# Fitting a helical minibinder to a peptidase C39 domain

A protein surface that mixes charged and oily groups poses a chemical problem. Covering hydrophobic side chains is favorable, but covering a charge strips away its water, a cost that a polar partner must repay. This site, on a peptidase C39 domain-containing protein from the Parcubacteria group, has both kinds of group. All structures and effects described here come from computational prediction and may not reflect real binding.

Target: MNNKFKLLPVKPFQETLHGGYCGPASLKMVLDYYGVTKSEKELAEMLKCDPEHGTDDKSIAETAKDLGFKVEIKEESSFKDIKGWLDKKVPVIIDWFTRGRYDYPEDDVADGHYSVAIGLDNRFIYLQDPEVGRVRKINKEDFYRVWFDFSTDYFERSEKQGSCRRQVLISNEVRNKVLPKAGSYIKKCEDLILRQLIAIYR

Starting binder: MTKEEIEEKIKKVKRSIKFLEQALKSNKERRKRIEKGEDEDAEEDSLVYTKQTEAELEAILAAYKKKLKKLEKML

Predicted starting complex, target first:
Amino acid sequence: MNNKFKLLPVKPFQETLHGGYCGPASLKMVLDYYGVTKSEKELAEMLKCDPEHGTDDKSIAETAKDLGFKVEIKEESSFKDIKGWLDKKVPVIIDWFTRGRYDYPEDDVADGHYSVAIGLDNRFIYLQDPEVGRVRKINKEDFYRVWFDFSTDYFERSEKQGSCRRQVLISNEVRNKVLPKAGSYIKKCEDLILRQLIAIYR
Amino acid sequence: MTKEEIEEKIKKVKRSIKFLEQALKSNKERRKRIEKGEDEDAEEDSLVYTKQTEAELEAILAAYKKKLKKLEKML
Repeated sequence: MNNKFKLLPVKPFQETLHGGYCGPASLKMVLDYYGVTKSEKELAEMLKCDPEHGTDDKSIAETAKDLGFKVEIKEESSFKDIKGWLDKKVPVIIDWFTRGRYDYPEDDVADGHYSVAIGLDNRFIYLQDPEVGRVRKINKEDFYRVWFDFSTDYFERSEKQGSCRRQVLISNEVRNKVLPKAGSYIKKCEDLILRQLIAIYR
Repeated sequence: MTKEEIEEKIKKVKRSIKFLEQALKSNKERRKRIEKGEDEDAEEDSLVYTKQTEAELEAILAAYKKKLKKLEKML
């Protein structure tokens, strides 16, 4: 199956709302795959997206259930878990720590990100990634090491020390000059979401 | 916060630390393979990416180790 298998036919979609609104875009791609059409804006409202905190996995699950789907959320998942869902023709939403695209316009930093896993072989995972609006082919070892996100409970805007999650994380320029100090930025995150998948199915 | 709540937070932080340590070890091993020209999947950006990821994982791990020490003092 994996050696000769085609990617699941999930249509690409590039997020159009604020940067980091990958939750609505990922859900849109999954719903489109099942023949349910909702706009990115409509889904952002249903998911109660917050520009500073993104989208909550529970909100994705609740919204999908309201639309008539079954949902499984599993932390500490494996590639075997992803393969199991893909073999059933179920694309899975994954939550991972990406550096985004190489053309970042400023000292923006990597952040948690949703994408849709649509294929898996012996060496690569294939994601429909709403940040770039196309399939990303990622080495499985590289993906595994960043298959985590920070908990949404939380960065507060008290936070008078700086912006939320984004500025806790290192930009390329800061990394070169202040790397030994970067660890202190992350103190406020309480726990990691580890190797989470969200399977939406009928 | 109760002792039971502190212990539960400690368990979660330890889980995160274990993941980060394993991820960092794996990342260092891949970086070394790339530097030696021994990684079959390496692409033009792979070395830069693995170095950036290593720095990020080290920073996150250090922060979580500090969290663990704070929680343990609350017992």

The 75-residue binder presents two helices joined by a loop. Each mutant is compared with the parent sequence, meaning the best design so far.

## A55V and L57M

Two replacements are made in helix 2, A55V and L57M, and the predicted outcome for binding is a decline. Val55 gains a contact with target Arg175, but Met57 only grazes target Phe148, against which leucine packed. Binder Arg15 also loses its salt bridge to target Glu75. Looser packing on the aromatic ring may contribute.

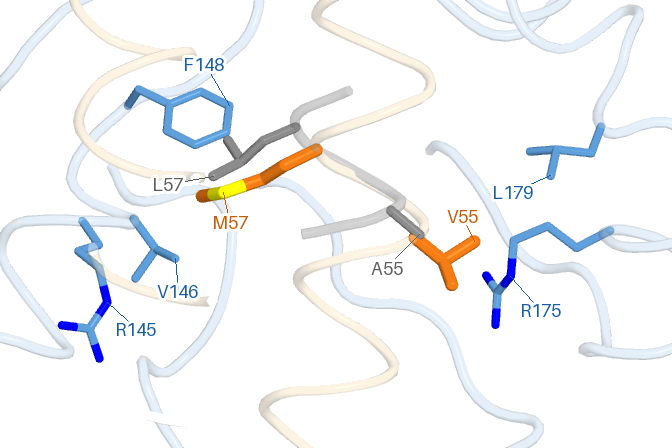
A55V and L57M near target Phe148 and Arg175, with old side chains gray, new ones orange and target residues blue. The close-ups each come from a single predicted structure, whose polar contacts are dashed; the text counts only contacts that most of the models share.

## A23D and Q52Y

With A23D in helix 1 and Q52Y in helix 2, the binder is expected to hold the target far more loosely. No reliable pose emerges. In the parent sequence, Ala23 rests against target Arg145 and Gln52 hydrogen-bonds to target Arg99. A crowded carboxylate or a bulky ring could be responsible, but no contacts are available to decide.

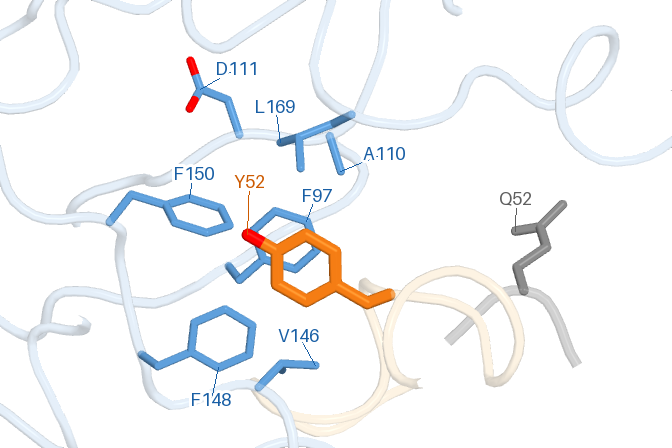
Q52Y laid onto the earlier pose, near target Phe97, Val146 and Phe148.

## A23L, A63E and K67R

Combining A23L, A63E and K67R gives a large predicted impairment. Leu23 reaches beyond target Arg145 to Tyr144 and Phe148. In helix 2, Glu63 meets target Ile186, while Arg67 trades lysine's backbone hydrogen bond to target Cys189 for one to Lys187. Placing a charge against isoleucine may be costly; added contacts need not be favorable ones.

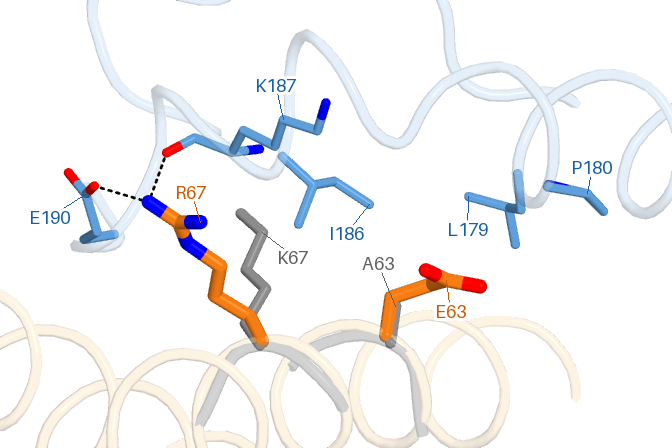
K67R and A63E near target Ile186, Lys187 and Glu190, with the old binder laid onto the new pose.

## L20V, A23V and D41E

The predicted affinity conferred by L20V, A23V and D41E roughly equals that of the parent sequence. Val20 withdraws from target Leu192, while Val23 adds a contact with target Tyr144. In the loop, Glu41 still touches target Arg123 but lacks aspartate's salt bridge to it and hydrogen bond to Asn139. These gains and losses may be minor, or may cancel.

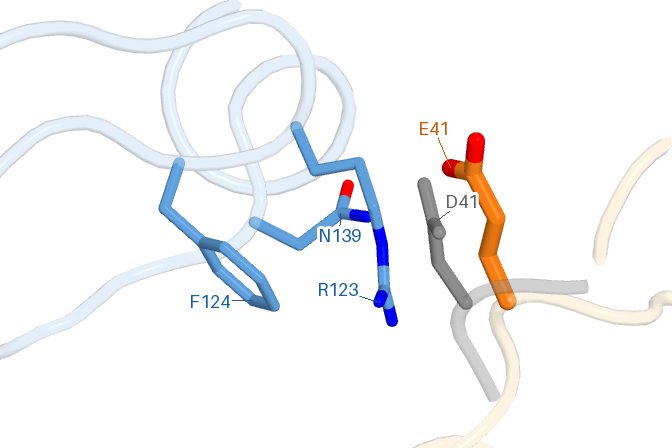
D41E beside target Arg123, Phe124 and Asn139.

## K12R and Y64F

The binder receives K12R and Y64F, and the predicted outcome is an improvement. Lys12 merely packed against target Asp191, whereas arginine, with its broad guanidinium group, also forms a salt bridge. Phe64 keeps tyrosine's contacts with target Cys189 through Leu192, shedding a hydroxyl that had no evident partner. Either could help, and both pass into the new parent sequence.

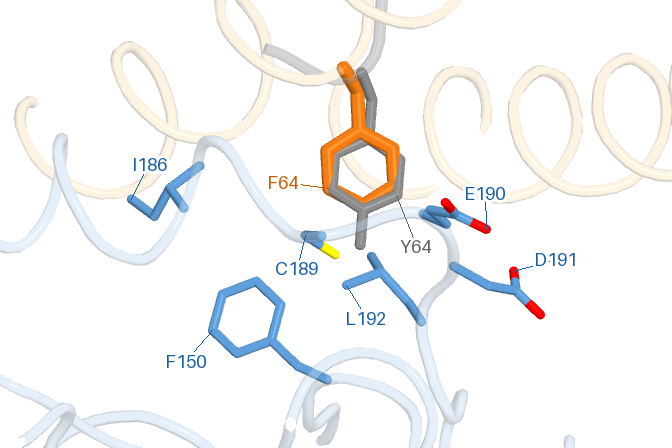
Y64F against target Cys189, Glu190, Asp191 and Leu192.

## K9R, F19D and A42K

The mutant carrying K9R, F19D and A42K is modelled as binding much more loosely. Arg9 preserves a salt bridge to target Glu190, and loop position 42 still makes no steady contact. Asp19 pairs with target Arg195 but gives up phenylalanine's packing on Phe148, and the pose shifts. The ion pair seems a poor substitute for the ring.

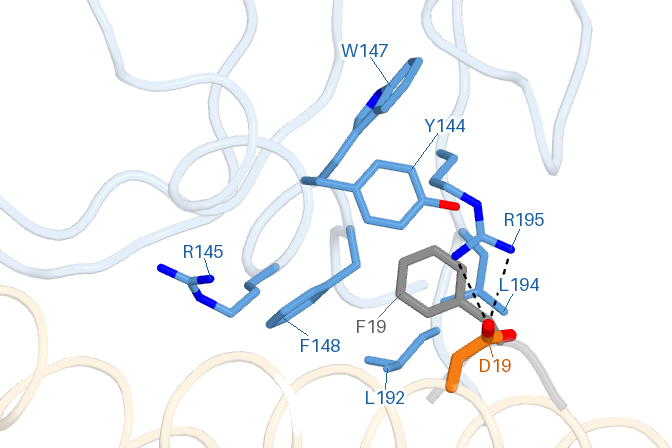
F19D among target Phe148, Leu194 and Arg195.

## N27W, D41Y and S46W

For N27W, D41Y and S46W, the forecast is impaired binding. Trp27 spreads over target Asp142, Arg145 and Val146 but loses asparagine's hydrogen bond to Arg145. Tyr41 abandons the polar links to target Arg123 and Asn139, while Trp46 finds target Ile138. The added aromatic surface apparently fails to compensate.

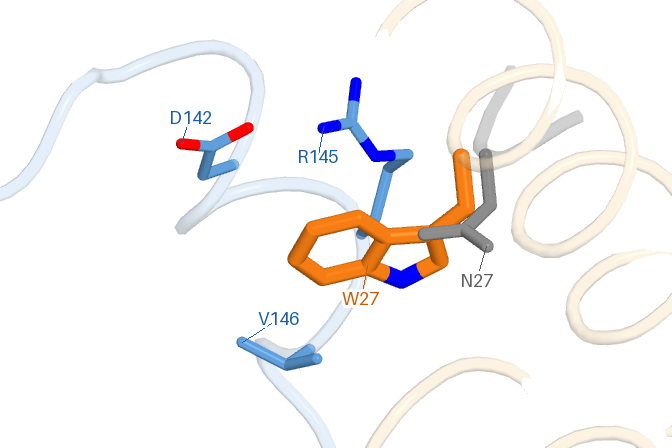
N27W beside target Asp142, Arg145 and Val146.

## R30K, D45A and A59G

The affinity expected from R30K, D45A and A59G about matches that of the parent sequence. Like arginine, Lys30 in helix 1 pairs with target Asp142 while lying near the positive Arg145. In helix 2, Ala45 gains a contact with target Tyr102, and Gly59 loses a faint one with target Ile186. The charge pattern at position 30 survives, consistent with the unchanged outcome.

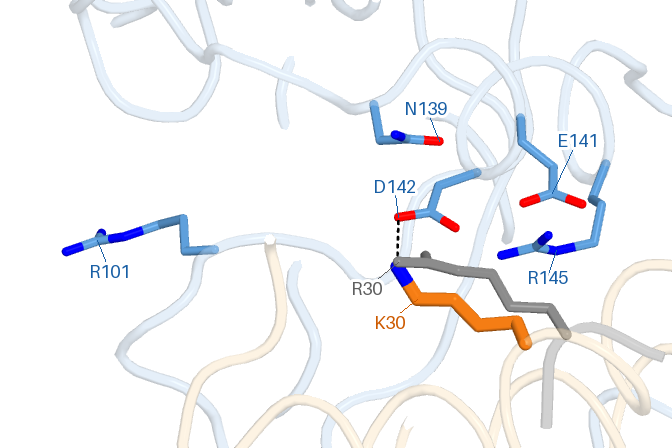
R30K near target Asn139, Asp142 and Arg145.

## S16F, R30K and E38T

Three replacements are made, S16F, R30K and E38T, and predicted binding improves. Ser16 hydrogen-bonded to target Asp191 and the Leu192 backbone. Phenylalanine instead packs on both and on Leu194, while binder Arg12 takes over the backbone bond and gains a salt bridge to target Glu75.

Lys30 behaves as in the previous mutant, and loop position 38 stays off the target. Phe16 is therefore the likeliest contributor, although it is not tested alone. All three join the parent sequence.

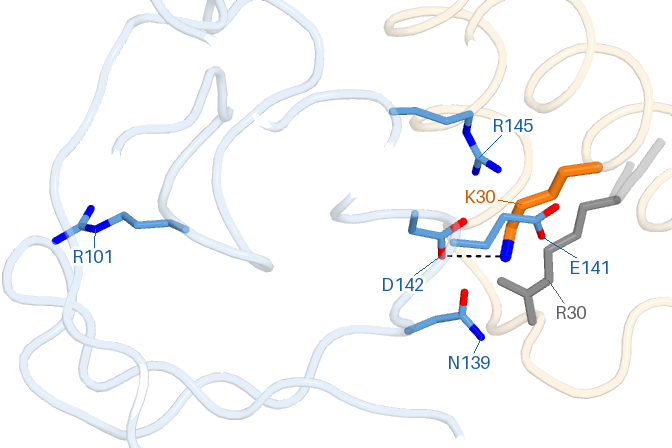
R30K with target Glu141, Asp142 and Arg145 nearby.

## Q52R and E56D

With Q52R and E56D in helix 2, the binder is predicted to bind about as tightly as the parent sequence. Arg52 exchanges a hydrogen bond to target Arg99 for a like-charge encounter, perhaps offset by a salt bridge to target Glu106. The shorter Asp56 keeps its pairing with Arg99 and packing on target Phe97, but no longer reaches Tyr185 or Ile186.

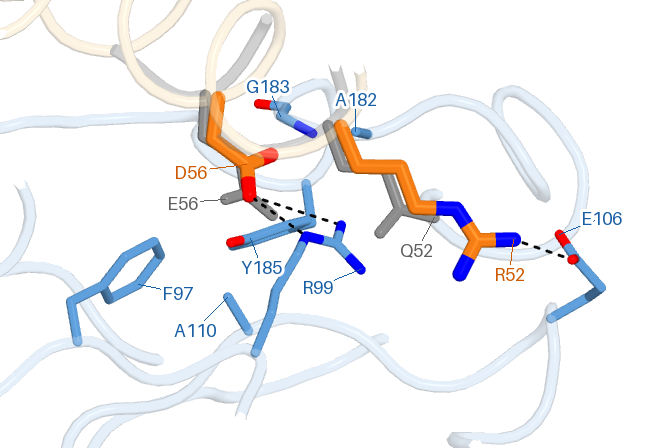
E56D and Q52R near target Phe97, Arg99 and Glu106.

## R15K, L20D and E56M

Together, R15K, L20D and E56M bring a predicted impairment. Lys15 retains the salt bridge to target Glu76, and Asp20 loses leucine's marginal contact with target Leu192. Met56 gives up polar bonds to target Arg99 and Tyr185, packing on Phe97, Phe148 and Ile170 instead. The contacts do not single out a cause.

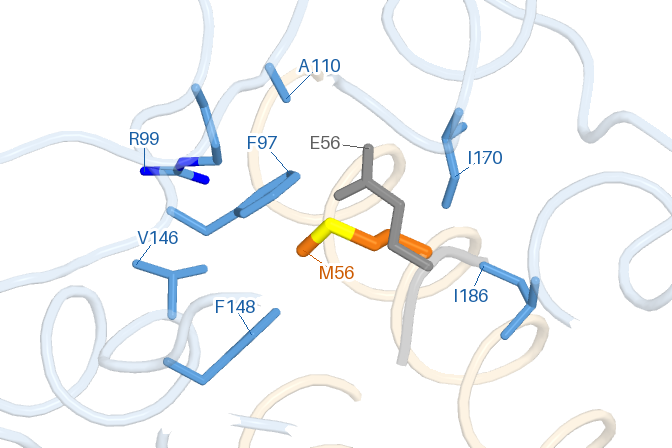
E56M among target Phe97, Arg99, Phe148 and Ile170.

## R15P, F16Q and L57A

The computed affinity conferred by R15P, F16Q and L57A trails that of the parent sequence. Pro15 loses the salt bridge to target Glu76 and, lacking an amide hydrogen, may disturb helix 1. Gln16 restores serine-like hydrogen bonds but leaves target Leu194, and Ala57 falls short of target Phe148. Each loss could contribute.

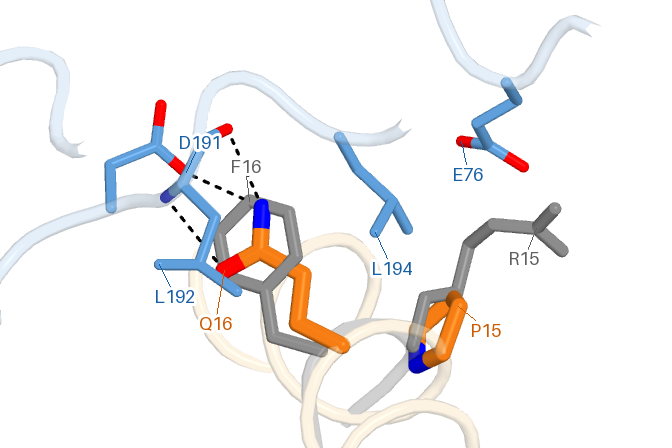
F16Q and R15P near target Glu76, Asp191, Leu192 and Leu194.

## R15Q, N27T and E56K

The binder is given R15Q, N27T and E56K, and the predicted outcome is a steep decline. Gln15 reduces the salt bridge with target Glu76 to a hydrogen bond. Thr27 still bonds to target Arg145 but no longer packs against it. Lys56 keeps only target Phe97 and reverses the charge that paired with Arg99, so repulsion is a plausible factor.

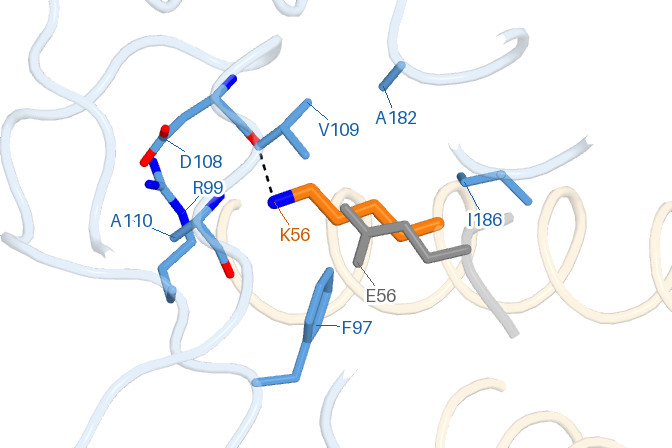
E56K near target Phe97, Arg99 and Ile186.

## R12H, N27L and L57K

The mutant with R12H, N27L and L57K is expected to bind far more weakly. It adopts a different pose, with His12 on target Tyr102, Leu27 on target Gln14 and Lys57 paired with target Glu131. Their former partners, including Asp191, Arg145 and Phe148, are abandoned, suggesting that the original fit is no longer favorable.

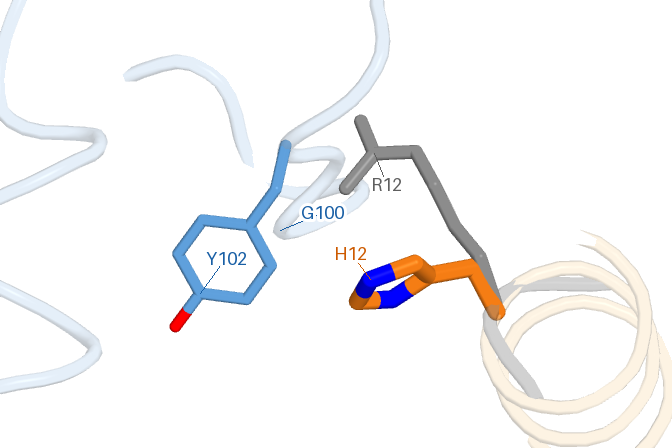
R12H near target Gly100 and Tyr102, with the old binder laid onto the new pose.

## F19E and K30V

For F19E and K30V, the prediction is severe impairment. Glu19 forms a salt bridge with target Arg195 but leaves the rings of Tyr144 and Phe148, and the pose shifts, as it did with Asp19. Val30 cannot pair with target Asp142. The recurrence suggests that position 19 needs its hydrophobic bulk, though the lost lysine may also matter.

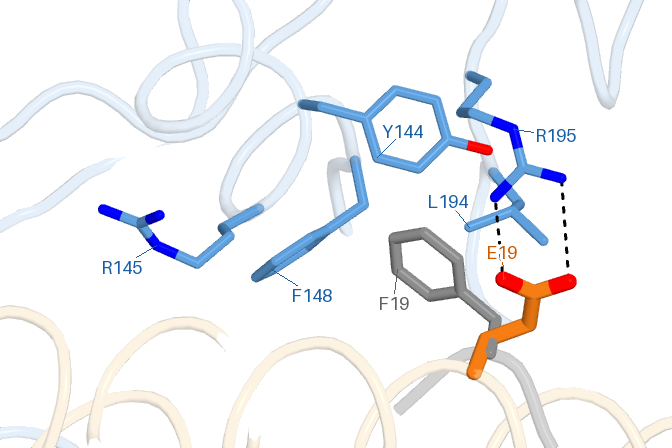
F19E among target Tyr144, Phe148, Leu194 and Arg195.

## R12W and I60N

The affinity predicted for R12W with I60N falls far below that of the parent sequence. The complex cannot be modelled with confidence. Tryptophan removes the charge that engaged target Glu75 and Asp191, while asparagine puts a polar amide where Ile60 packed on target Phe148, Phe150 and Ile186. Either mismatch might suffice.

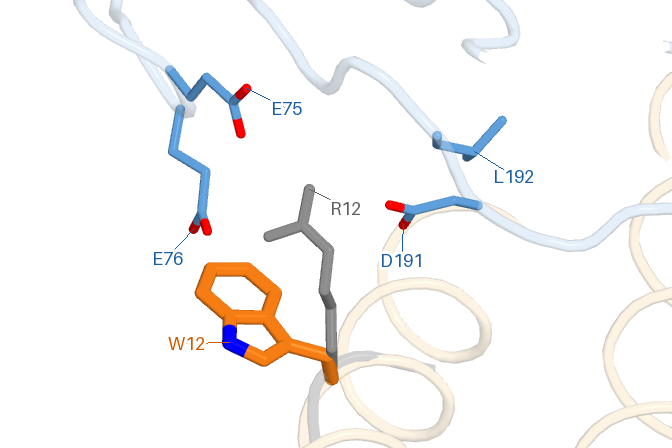
R12W laid onto the earlier pose, near target Glu75, Asp191 and Leu192.

## L20A, N27Q and D41E

Introducing L20A, N27Q and D41E causes a large decline in predicted binding. Again, no dependable pose results. Leu20 only brushed target Leu192, and Glu41 appeared earlier in a neutral mutant. Suspicion thus falls on Gln27, whose extra methylene may misplace the amide that bonded to target Arg145, but this is unproven.

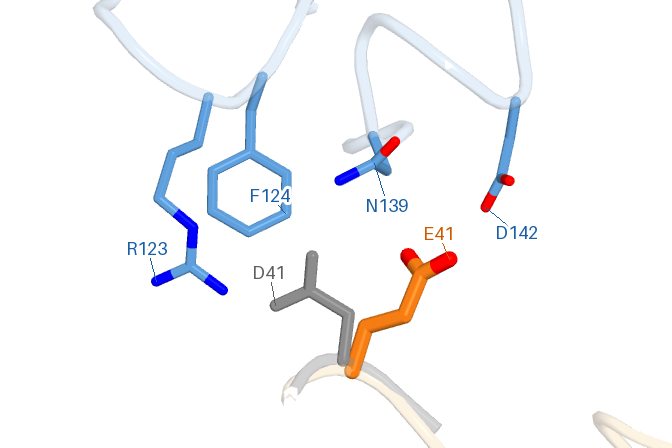
D41E laid onto the earlier pose, near target Arg123, Phe124 and Asn139.

## V48R and E56V

With V48R and E56V, the binder is modelled as holding the target about as well as the parent sequence. Position 48, formerly without a steady contact, now hydrogen-bonds to the backbone of target Tyr104 and touches Glu106. Val56 retains only target Phe97. The salt bridge to Arg99 thus appears dispensable, at least when Arg48 is present.

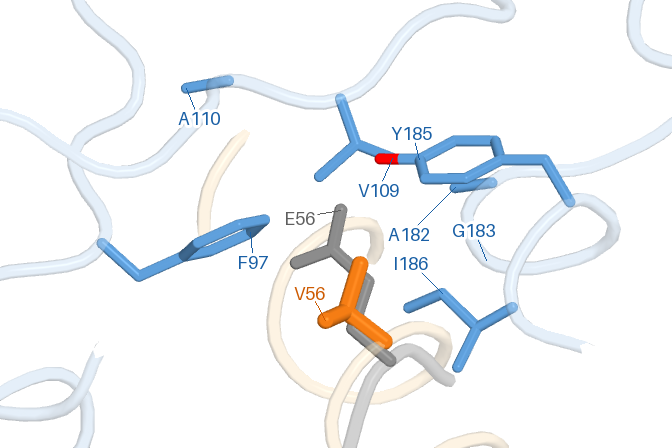
E56V near target Phe97, Ala182 and Ile186.

## The resulting binder

The best design carries K12R, S16F, R30K, E38T and Y64F. It is predicted to bind better than the starting sequence, with a confidently modelled interface.

Final binder: MTKEEIEEKIKRVKRFIKFLEQALKSNKEKRKRIEKGTDEDAEEDSLVYTKQTEAELEAILAAFKKKLKKLEKML

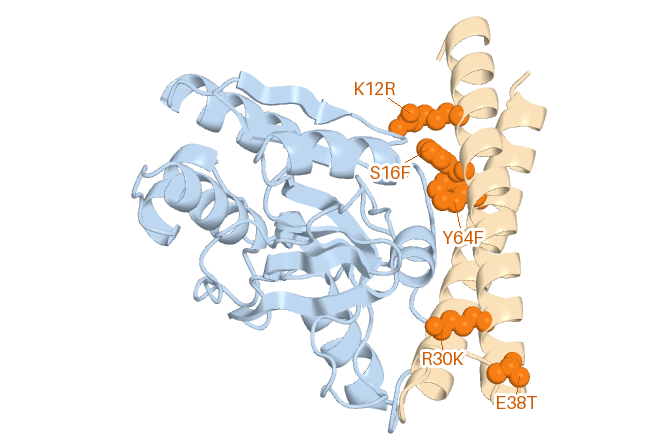
The final complex, with the target pale blue, the binder pale orange and side chains that differ from the start as orange spheres.

## What this target wants

The predictions favor hydrophobic packing bordered by matched polar groups, although every assignment is inferred from combined replacements. In binder helix 1, Phe16 covers target Leu192 and Leu194, and Phe19 meets target Tyr144 and Phe148. In helix 2, Leu57 and Ile60 also pack on Phe148, while Phe64 lies along target Cys189 through Leu192.

Around this core, the favored binder has Arg12 for target Glu75 and Asp191, Arg15 for Glu76, Asn27 for Arg145, and lysine or arginine at position 30 for Asp142. Position 23 suits a small nonpolar residue, alanine or valine. Position 56 accepts glutamate, aspartate or valine in the combinations tried, while mutants with methionine or lysine there fare worse.

The predictions argue against acids at binder position 19, polar residues at 57 or 60, and replacing Asn27. Above all, they disfavor giving up hydrophobic packing for a new salt bridge.